The starting design was an antibody Fv, a paired VH and VL, set against a target named Pathogenicity locus, of which the sequence here may be a single domain. Every structure described below, and every effect on binding, was a computational prediction and not a measurement.

Target sequence: MGELQKIPGVGKATEKSLIMLGYTTIKSLKDANPAQMYEKECLMRGQHIDRCQLYVYRCAVYFASTENPEPEKLKWWYWKD

Starting design: VH: EVQLVQSGAEVKKPGSSVKVSCKASGGSFRNFVISWVRQAPGQGLEWMGAILPIRGTTNYAQKFQGRVTITADESTSTAYMELSSLRSEDTAVYYCARPADGEEYFGYWGQGTLVTVSS VL: NFMLTQPHSVSESPGKTVTISCTRSSGNIGSDPVQWYQQRPGSAPTTVIYEGSKRPSGVPDRFSGSIDSSSNSASLTISGLKTEDEADYYCQSFDSIAVANVFGGGTKLTVL

Here is the predicted structure of the unmutated complex.
Amino acid sequence: MGELQKIPGVGKATEKSLIMLGYTTIKSLKDANPAQMYEKECLMRGQHIDRCQLYVYRCAVYFASTENPEPEKLKWWYWKD
Amino acid sequence: EVQLVQSGAEVKKPGSSVKVSCKASGGSFRNFVISWVRQAPGQGLEWMGAILPIRGTTNYAQKFQGRVTITADESTSTAYMELSSLRSEDTAVYYCARPADGEEYFGYWGQGTLVTVSS
Amino acid sequence: NFMLTQPHSVSESPGKTVTISCTRSSGNIGSDPVQWYQQRPGSAPTTVIYEGSKRPSGVPDRFSGSIDSSSNSASLTISGLKTEDEADYYCQSFDSIAVANVFGGGTKLTVL
Repeated sequence: MGELQKIPGVGKATEKSLIMLGYTTIKSLKDANPAQMYEKECLMRGQHIDRCQLYVYRCAVYFASTENPEPEKLKWWYWKD
Repeated sequence: EVQLVQSGAEVKKPGSSVKVSCKASGGSFRNFVISWVRQAPGQGLEWMGAILPIRGTTNYAQKFQGRVTITADESTSTAYMELSSLRSEDTAVYYCARPADGEEYFGYWGQGTLVTVSS
Repeated sequence: NFMLTQPHSVSESPGKTVTISCTRSSGNIGSDPVQWYQQRPGSAPTTVIYEGSKRPSGVPDRFSGSIDSSSNSASLTISGLKTEDEADYYCQSFDSIAVANVFGGGTKLTVL
């Protein structure tokens, strides 16, 4: 299991997306911008991606940036608009 | 079937602008990125920029930043590319292109629009 | 920002096999999917290979693609060459840093 899949809500498909966006480790996500990640992925894929992917990226950046993360904030749906 | 139909050929003077249209039919317009790719005579393909209509987000190649504007009109399923401050080296065939459904490759191309810039 | 470099031209006889290379200048060729397009004179490009080795529906299996990490390149291979394969061929990938599509310079295939 890859390091990125340790992030809540990140499976194989999202791990592949993160690697293609240039994020290969949890540390590399520290200070990343989830909205920019989501917009780049849509442009890379050539099409609209469900906004749930944005919520997963918000959760991932929080996870990577927080030493003692709150359990409720590790649910990607917490980050829904 | 998805089709992309572009506006007709144009002859322009240096320093002017051109606006090329690309009308999509046969599929969802708003959910797919429309890219603009040009090809000067005898030259290769050059990506200029793109728009995702549902979000209105645009992205331009650095070479064209400041001279190109890409827009979309969902009500007519039409994308537009406007290139300003035209020079003779902007003479090219301009294509719009859209990805195949669920894929990243350009599966659908317009027929191309020749823009000739001459004094 | 990376570039994709292709030979300017290749030629080969009908029935033979040709390989067209596409070398990436920086970063890893495998980091971003590689597409191949065929363009006949006066026509828009059409896709013959995507994601390095996949064929769209309707593309003959004599078209194949591969990725070579050691040379940092992609290859398009056309076996059983036919005269209708005479065209320009472009590789393409996505630069996630520049957020831009990148085309190779193109290769003119002549079938003699």

Residues are numbered sequentially along each chain, not by an antibody scheme. Binder residues carry the label VH or VL, and unlabelled residues belong to the target.

The Fv sat over a helical surface of the target and the adjoining loop of Gly46, Gln47 and His48. The heavy chain held this loop largely through its own backbone, with hydrogen bonds from CDR-H1 to Gly46 and His48 and from CDR-H3 to Gln47. Nearby, VH Glu104 formed a salt bridge with Arg45. The light chain covered the helical part, with VL Pro33 against Met20, VL Phe94 against Leu43 and Met44, and VL Val99 against Lys40 and Leu43. Each design was compared with its parent, the best design up to that point.

The first design changed VL Ser96 to Gln in CDR-L3, where the serine had made a hydrogen bond to the backbone of Met20. The likely effect was that binding became neither stronger nor weaker. Glutamine kept that bond, added one from its own backbone to Lys40 and reached Met44. The cost of ordering a long, flexible side chain may have offset these additions, and the parent was retained.

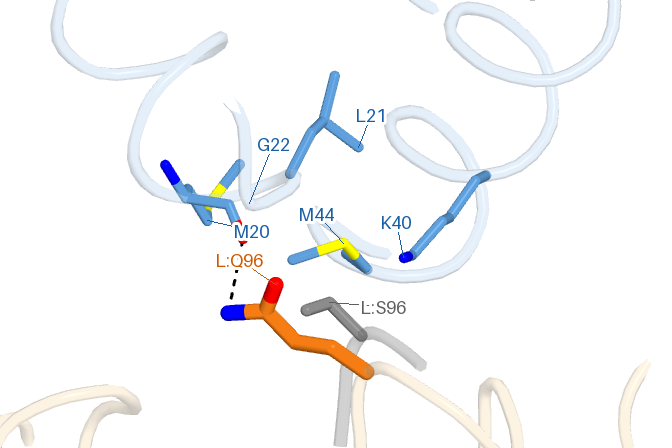
VL Ser96 to Gln near Met20, Lys40 and Met44, with the old side chain in gray, the new one in orange and target residues in blue. Throughout, dashed lines are the polar contacts of just the one model drawn; the text counts only contacts that most of the models share.

The next design combined VH Val33 to Leu in CDR-H1 with VH Ile54 to Ser in CDR-H2. The valine had touched Leu43 and Gly46 and shared a backbone hydrogen bond with the latter, while the isoleucine had rested on His48. Relative to the parent, predicted binding deteriorated sharply. The complex could not be modelled reliably, so there were no new contacts to interpret. Leucine may have crowded a close backbone approach, or serine may have left His48 without nonpolar cover, but the effects could not be separated. Neither substitution was kept.

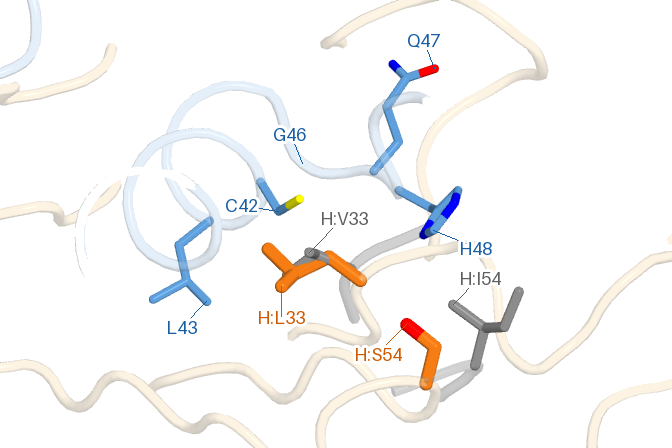
VH Val33 to Leu and VH Ile54 to Ser, shown with Leu43, Gly46 and His48.

Another design changed VH Phe32 to Tyr, adding a hydroxyl to a CDR-H1 ring that lay against Gln47. In this variant, the modelled interaction with the target was essentially preserved. Tyrosine met Gln47 as phenylalanine had, and its hydroxyl apparently found nothing useful to do. The parent kept its phenylalanine.

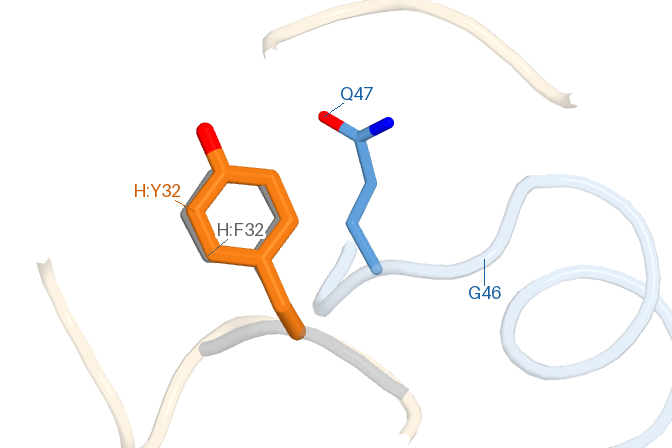
VH Phe32 to Tyr beside Gly46 and Gln47.

In CDR-H3, VH Gly102 to Glu placed a charged side chain on a residue whose backbone had been hydrogen bonded to Gln47. Predicted binding moved downward. The glutamate only grazed Gln47, and the backbone bonds from both this position and VH Glu103 were gone. This particular side chain probably shifted the loop out of its bonding geometry, and it was not carried forward.

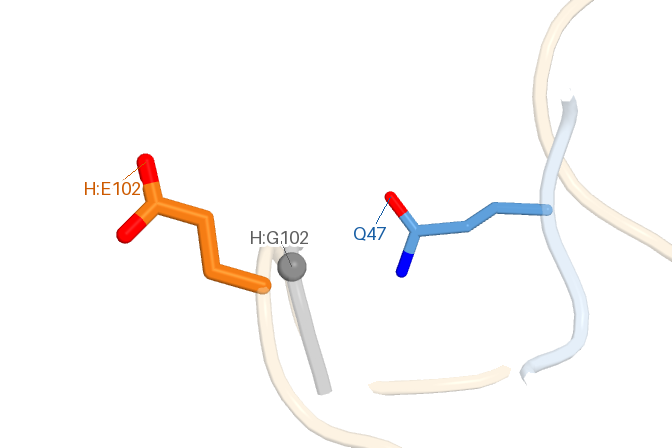
VH Gly102 to Glu beside Gln47.

The substitution VH Asn31 to Leu altered a CDR-H1 residue that lay against His48 and bonded to it backbone to backbone. With leucine there, computed binding held steady. Both contacts survived, which suggested that they depended little on the asparagine amide. A main-chain hydrogen bond can outlast a change of side chain as long as the loop keeps its shape. The parent stayed as it was.

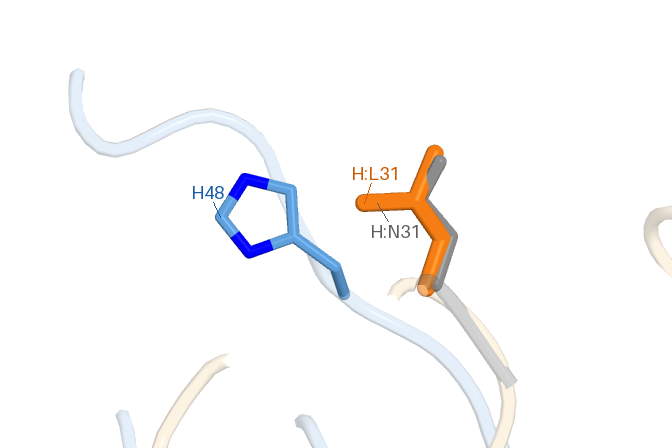
VH Asn31 to Leu next to His48.

In CDR-H2, VH Leu52 to Thr shortened a side chain that had touched Cys42, Gln47 and His48. The predicted effect was that binding became much weaker. Threonine reached only His48, and the backbone bond from VH Glu103 to Gln47 also disappeared. A small, partly polar residue probably could not fill the space beside Cys42, and the looser fit may have spread to CDR-H3. Leucine was retained.

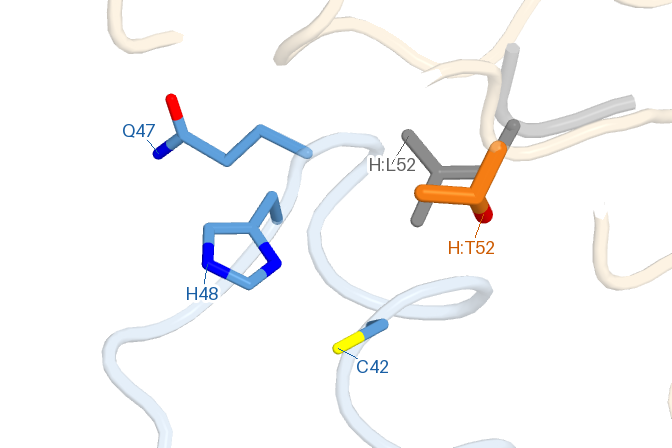
VH Leu52 to Thr with Cys42, Gln47 and His48.

The following design paired VH Pro99 to Val with VH Glu103 to Lys, both in CDR-H3. The proline had rested on Gly46, and the glutamate had bonded to Gln47 through its backbone. Relative to the parent, predicted binding improved. The new residues made the same contacts as the old, while VL Ser96 gained contact with Leu21 and VH Leu52 drew away from Gln47 and His48. These shifts did not readily explain the gain. Replacing proline could have relaxed the loop, or the charge reversal could have suited its acidic neighbours, but neither was tested alone. Both passed into the new parent.

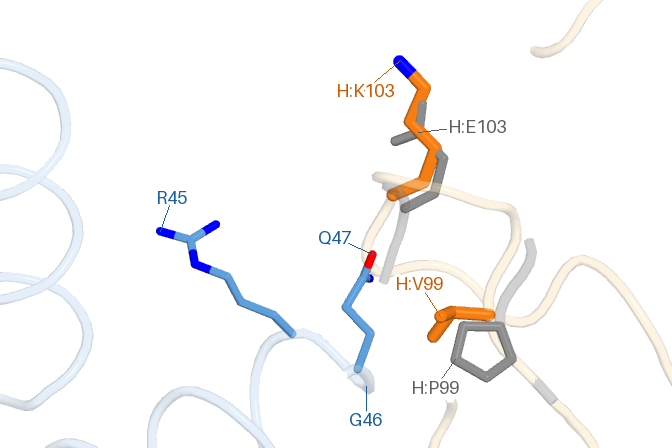
VH Pro99 to Val and VH Glu103 to Lys, shown with Arg45, Gly46 and Gln47.

In CDR-L1, VL Ser31 to Asp put a negative charge on a residue that had only brushed Met20. In this variant, the modelled interaction was weakened. The aspartate formed a salt bridge with Lys16, but the Fv as a whole sat differently on the target. An exposed ion pair often yields little once the loss of surrounding water is paid for, and here it may have come at the expense of a better overall fit. The serine stayed.

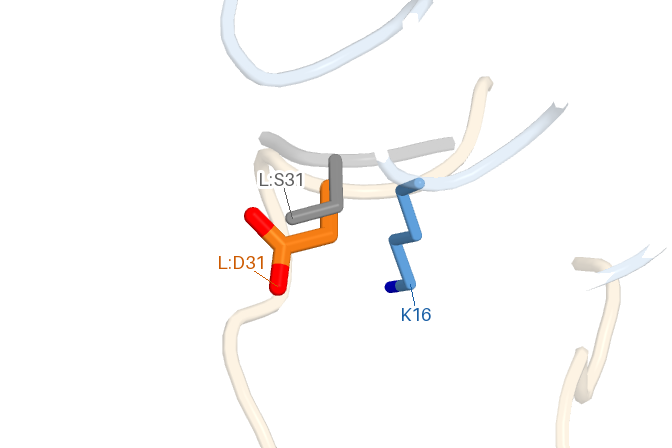
VL Ser31 to Asp near Lys16, with the old binder superimposed on the new pose.

One position along, VL Asp32 to Gln replaced another residue that had made only marginal contact with Met20. The direction of predicted binding was upward. Glutamine lay against Met20 and formed a hydrogen bond to its backbone. The likely reason was that the longer, neutral side chain could reach the methionine and donate a hydrogen bond to a carbonyl, which a charged aspartate cannot do. This design became the parent.

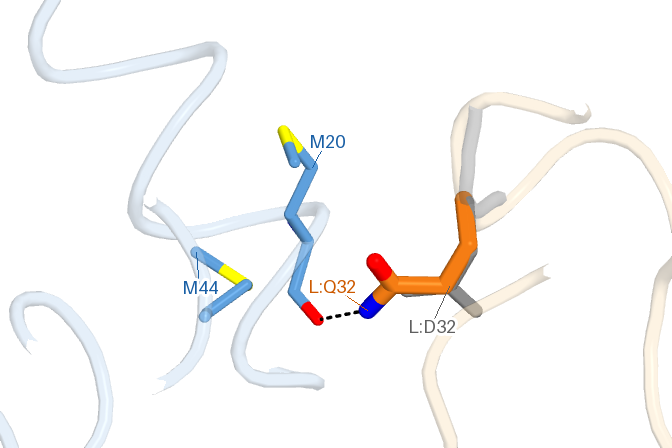
VL Asp32 to Gln with Met20 and Met44.

Back in CDR-H1, VH Phe32 to Leu removed the aromatic ring that rested on Gln47. With this substitution, computed binding held roughly steady. Leucine scarcely reached Gly46 and Gln47, and the backbone bond from VH Gly102 to Gln47 was lost. The contacts did not explain why this cost so little, although it implied that neither the ring nor that bond was indispensable. The parent was unchanged.

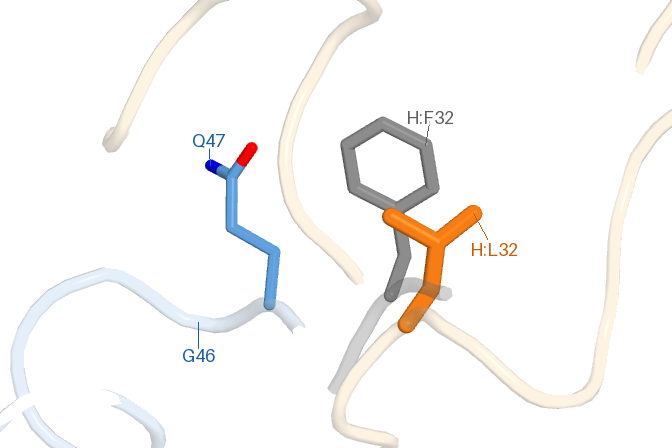
VH Phe32 to Leu beside Gly46 and Gln47.

The next design joined VH Val99 to Glu with VL Ser96 to Asn. In the parent, the valine touched Gly46, while the serine touched Leu21 and bonded through its backbone to Lys40. The likely effect was that binding became far weaker. Glutamate still met Gly46, but VH Gly102 and VH Lys103 lost their bonds to Gln47, and VH Glu104 no longer lay against Arg45. Asparagine kept the Lys40 bond and traded Leu21 for a hydrogen bond to the Met20 backbone, and VH Leu52 regained Gln47. The cluster of losses in CDR-H3 suggested that a charge close to Gly46 had disturbed that loop, though the asparagine may have contributed. Both substitutions were dropped.

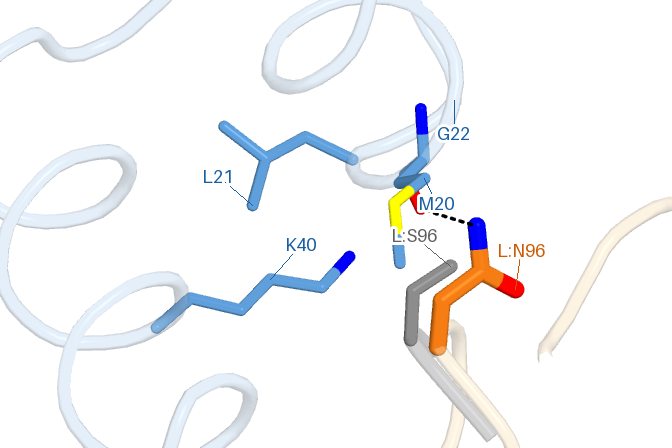
VL Ser96 to Asn with Met20, Leu21 and Lys40.

The substitution VH Asp101 to Ser removed a CDR-H3 charge at the very edge of contact with Gln47. Relative to the parent, predicted binding persisted about unchanged. Serine was just as peripheral, so this side chain probably contributed little to the interface in either form. The aspartate remained.

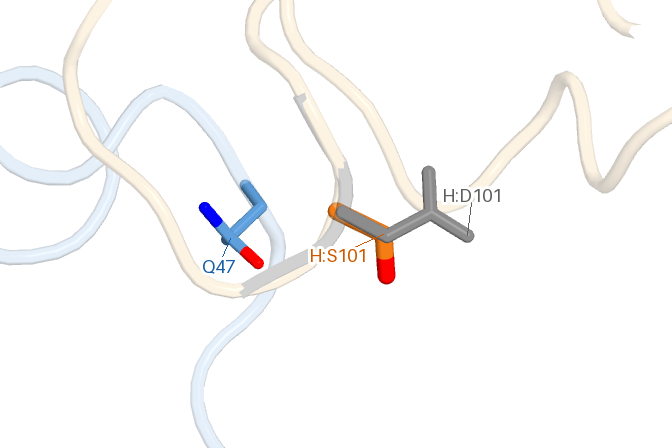
VH Asp101 to Ser near Gln47.

In CDR-L3, VL Ser96 to Val replaced the small polar residue that touched Leu21 and made a backbone bond to Lys40. In this variant, the modelled interaction was strengthened. Valine kept both contacts and also settled against Lys40. A compact nonpolar side chain plausibly suited the surface formed by a leucine and the hydrocarbon stem of a lysine, whereas the long, polar glutamine had brought no gain in an earlier parent. The valine was carried forward.

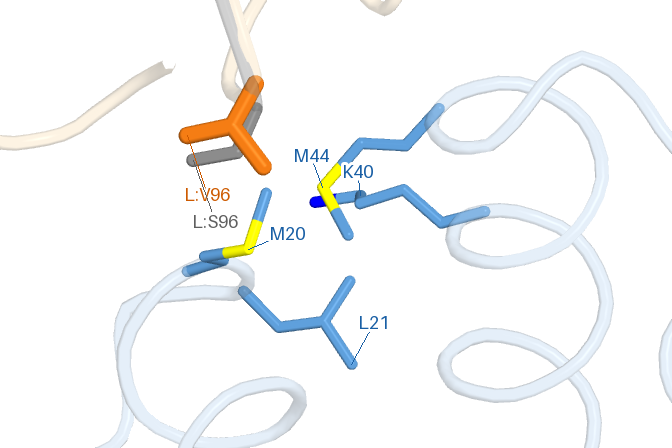
VL Ser96 to Val among Met20, Leu21, Lys40 and Met44.

Another design combined VH Leu52 to Tyr with VH Gly102 to Asp. The leucine by then touched Cys42 and His48, and the glycine backbone bonded to Gln47. Predicted binding showed no clear movement in either direction. Tyrosine kept the leucine's contacts and added Leu43, and aspartate preserved the bond that glutamate had lost at the same position, so that bond did not strictly require glycine. VH Val99 gained Gln47, but VH Arg55 lifted off Tyr38 and Glu39, and VL Phe94 off Leu43. Gains and losses may have cancelled, and neither substitution was adopted.

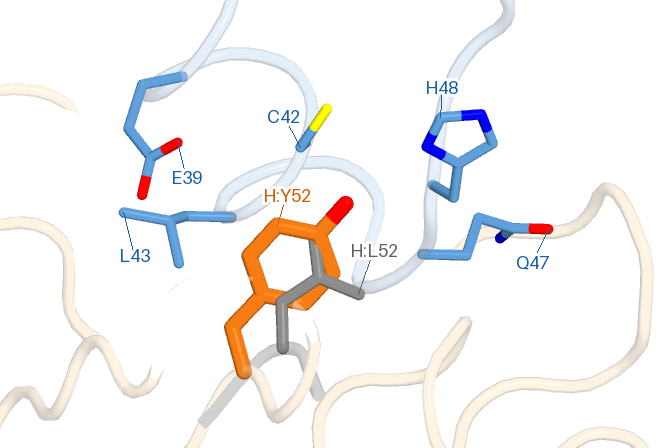
VH Leu52 to Tyr with Cys42, Leu43 and His48.

The pairing of VH Phe32 to Glu with VL Pro33 to Leu changed the ring against Gln47 and the CDR-L1 proline against Met20. With these substitutions, computed binding weakened. Leucine still touched Met20, but glutamate made only glancing contact with Gly46 and Gln47, and VH Gly102 lost its bond to Gln47. Leucine at VH position 32 had caused the same losses without a clear penalty, so the cause may instead have been the new charge or the removal of the rigid proline. The parent was retained.

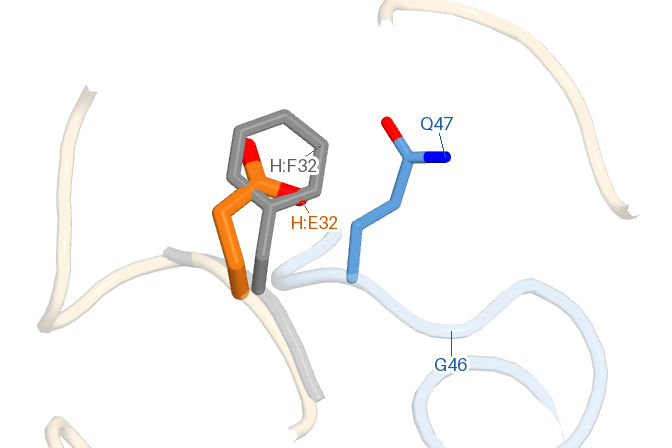
VH Phe32 to Glu beside Gly46 and Gln47.

The best design overall therefore carried VH Pro99 to Val, VH Glu103 to Lys, VL Asp32 to Gln and VL Ser96 to Val. It was predicted to bind far better than the starting design, and its interface was modelled with confidence. In it, VH Arg55 also formed a salt bridge with Glu39, and VH Thr57 bonded to Glu39 and touched Leu43, although neither binder residue had been changed.

Final design: VH: EVQLVQSGAEVKKPGSSVKVSCKASGGSFRNFVISWVRQAPGQGLEWMGAILPIRGTTNYAQKFQGRVTITADESTSTAYMELSSLRSEDTAVYYCARVADGKEYFGYWGQGTLVTVSS VL: NFMLTQPHSVSESPGKTVTISCTRSSGNIGSQPVQWYQQRPGSAPTTVIYEGSKRPSGVPDRFSGSIDSSSNSASLTISGLKTEDEADYYCQSFDVIAVANVFGGGTKLTVL

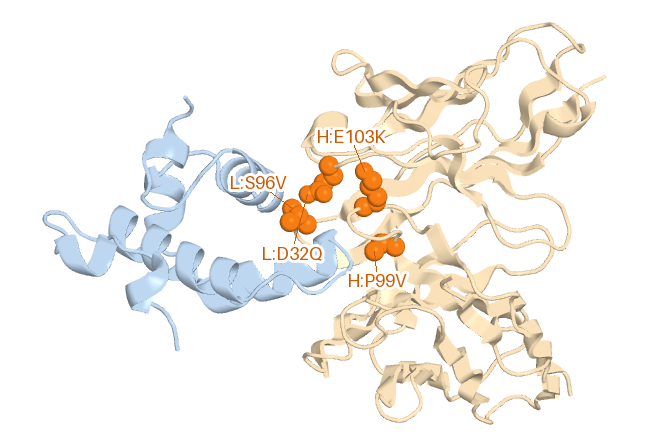
The whole final complex, with the target in pale blue, the binder in pale orange and the side chains that differ from the start as orange spheres.

Taken together, the predictions favored a binder that held the Gly46 to His48 loop through the backbone of VH positions 31, 33, 102 and 103, with VH Glu104 facing Arg45. They favored a sizeable hydrophobic side chain at VH 52, the original valine and isoleucine at VH 33 and 54, and valine at VH 99 together with lysine at VH 103. Over the helices, they favored a neutral hydrogen bond donor at VL 32 long enough to reach Met20, and a compact nonpolar residue at VL 96 against Leu21 and Lys40. VL Phe94 and VL Val99 supplied further nonpolar cover but were never varied, while VH 31 and 101 tolerated the changes tried, and VH 32 accepted tyrosine or leucine.

The predictions disfavored threonine at VH 52, glutamate at VH 102 and aspartate at VL 31. They also disfavored leucine at VH 33 combined with serine at VH 54, and the paired changes that put glutamate at VH 99 or VH 32. An added contact, even a salt bridge, was no guarantee of better predicted binding, and had to be weighed against what happened across the rest of the interface.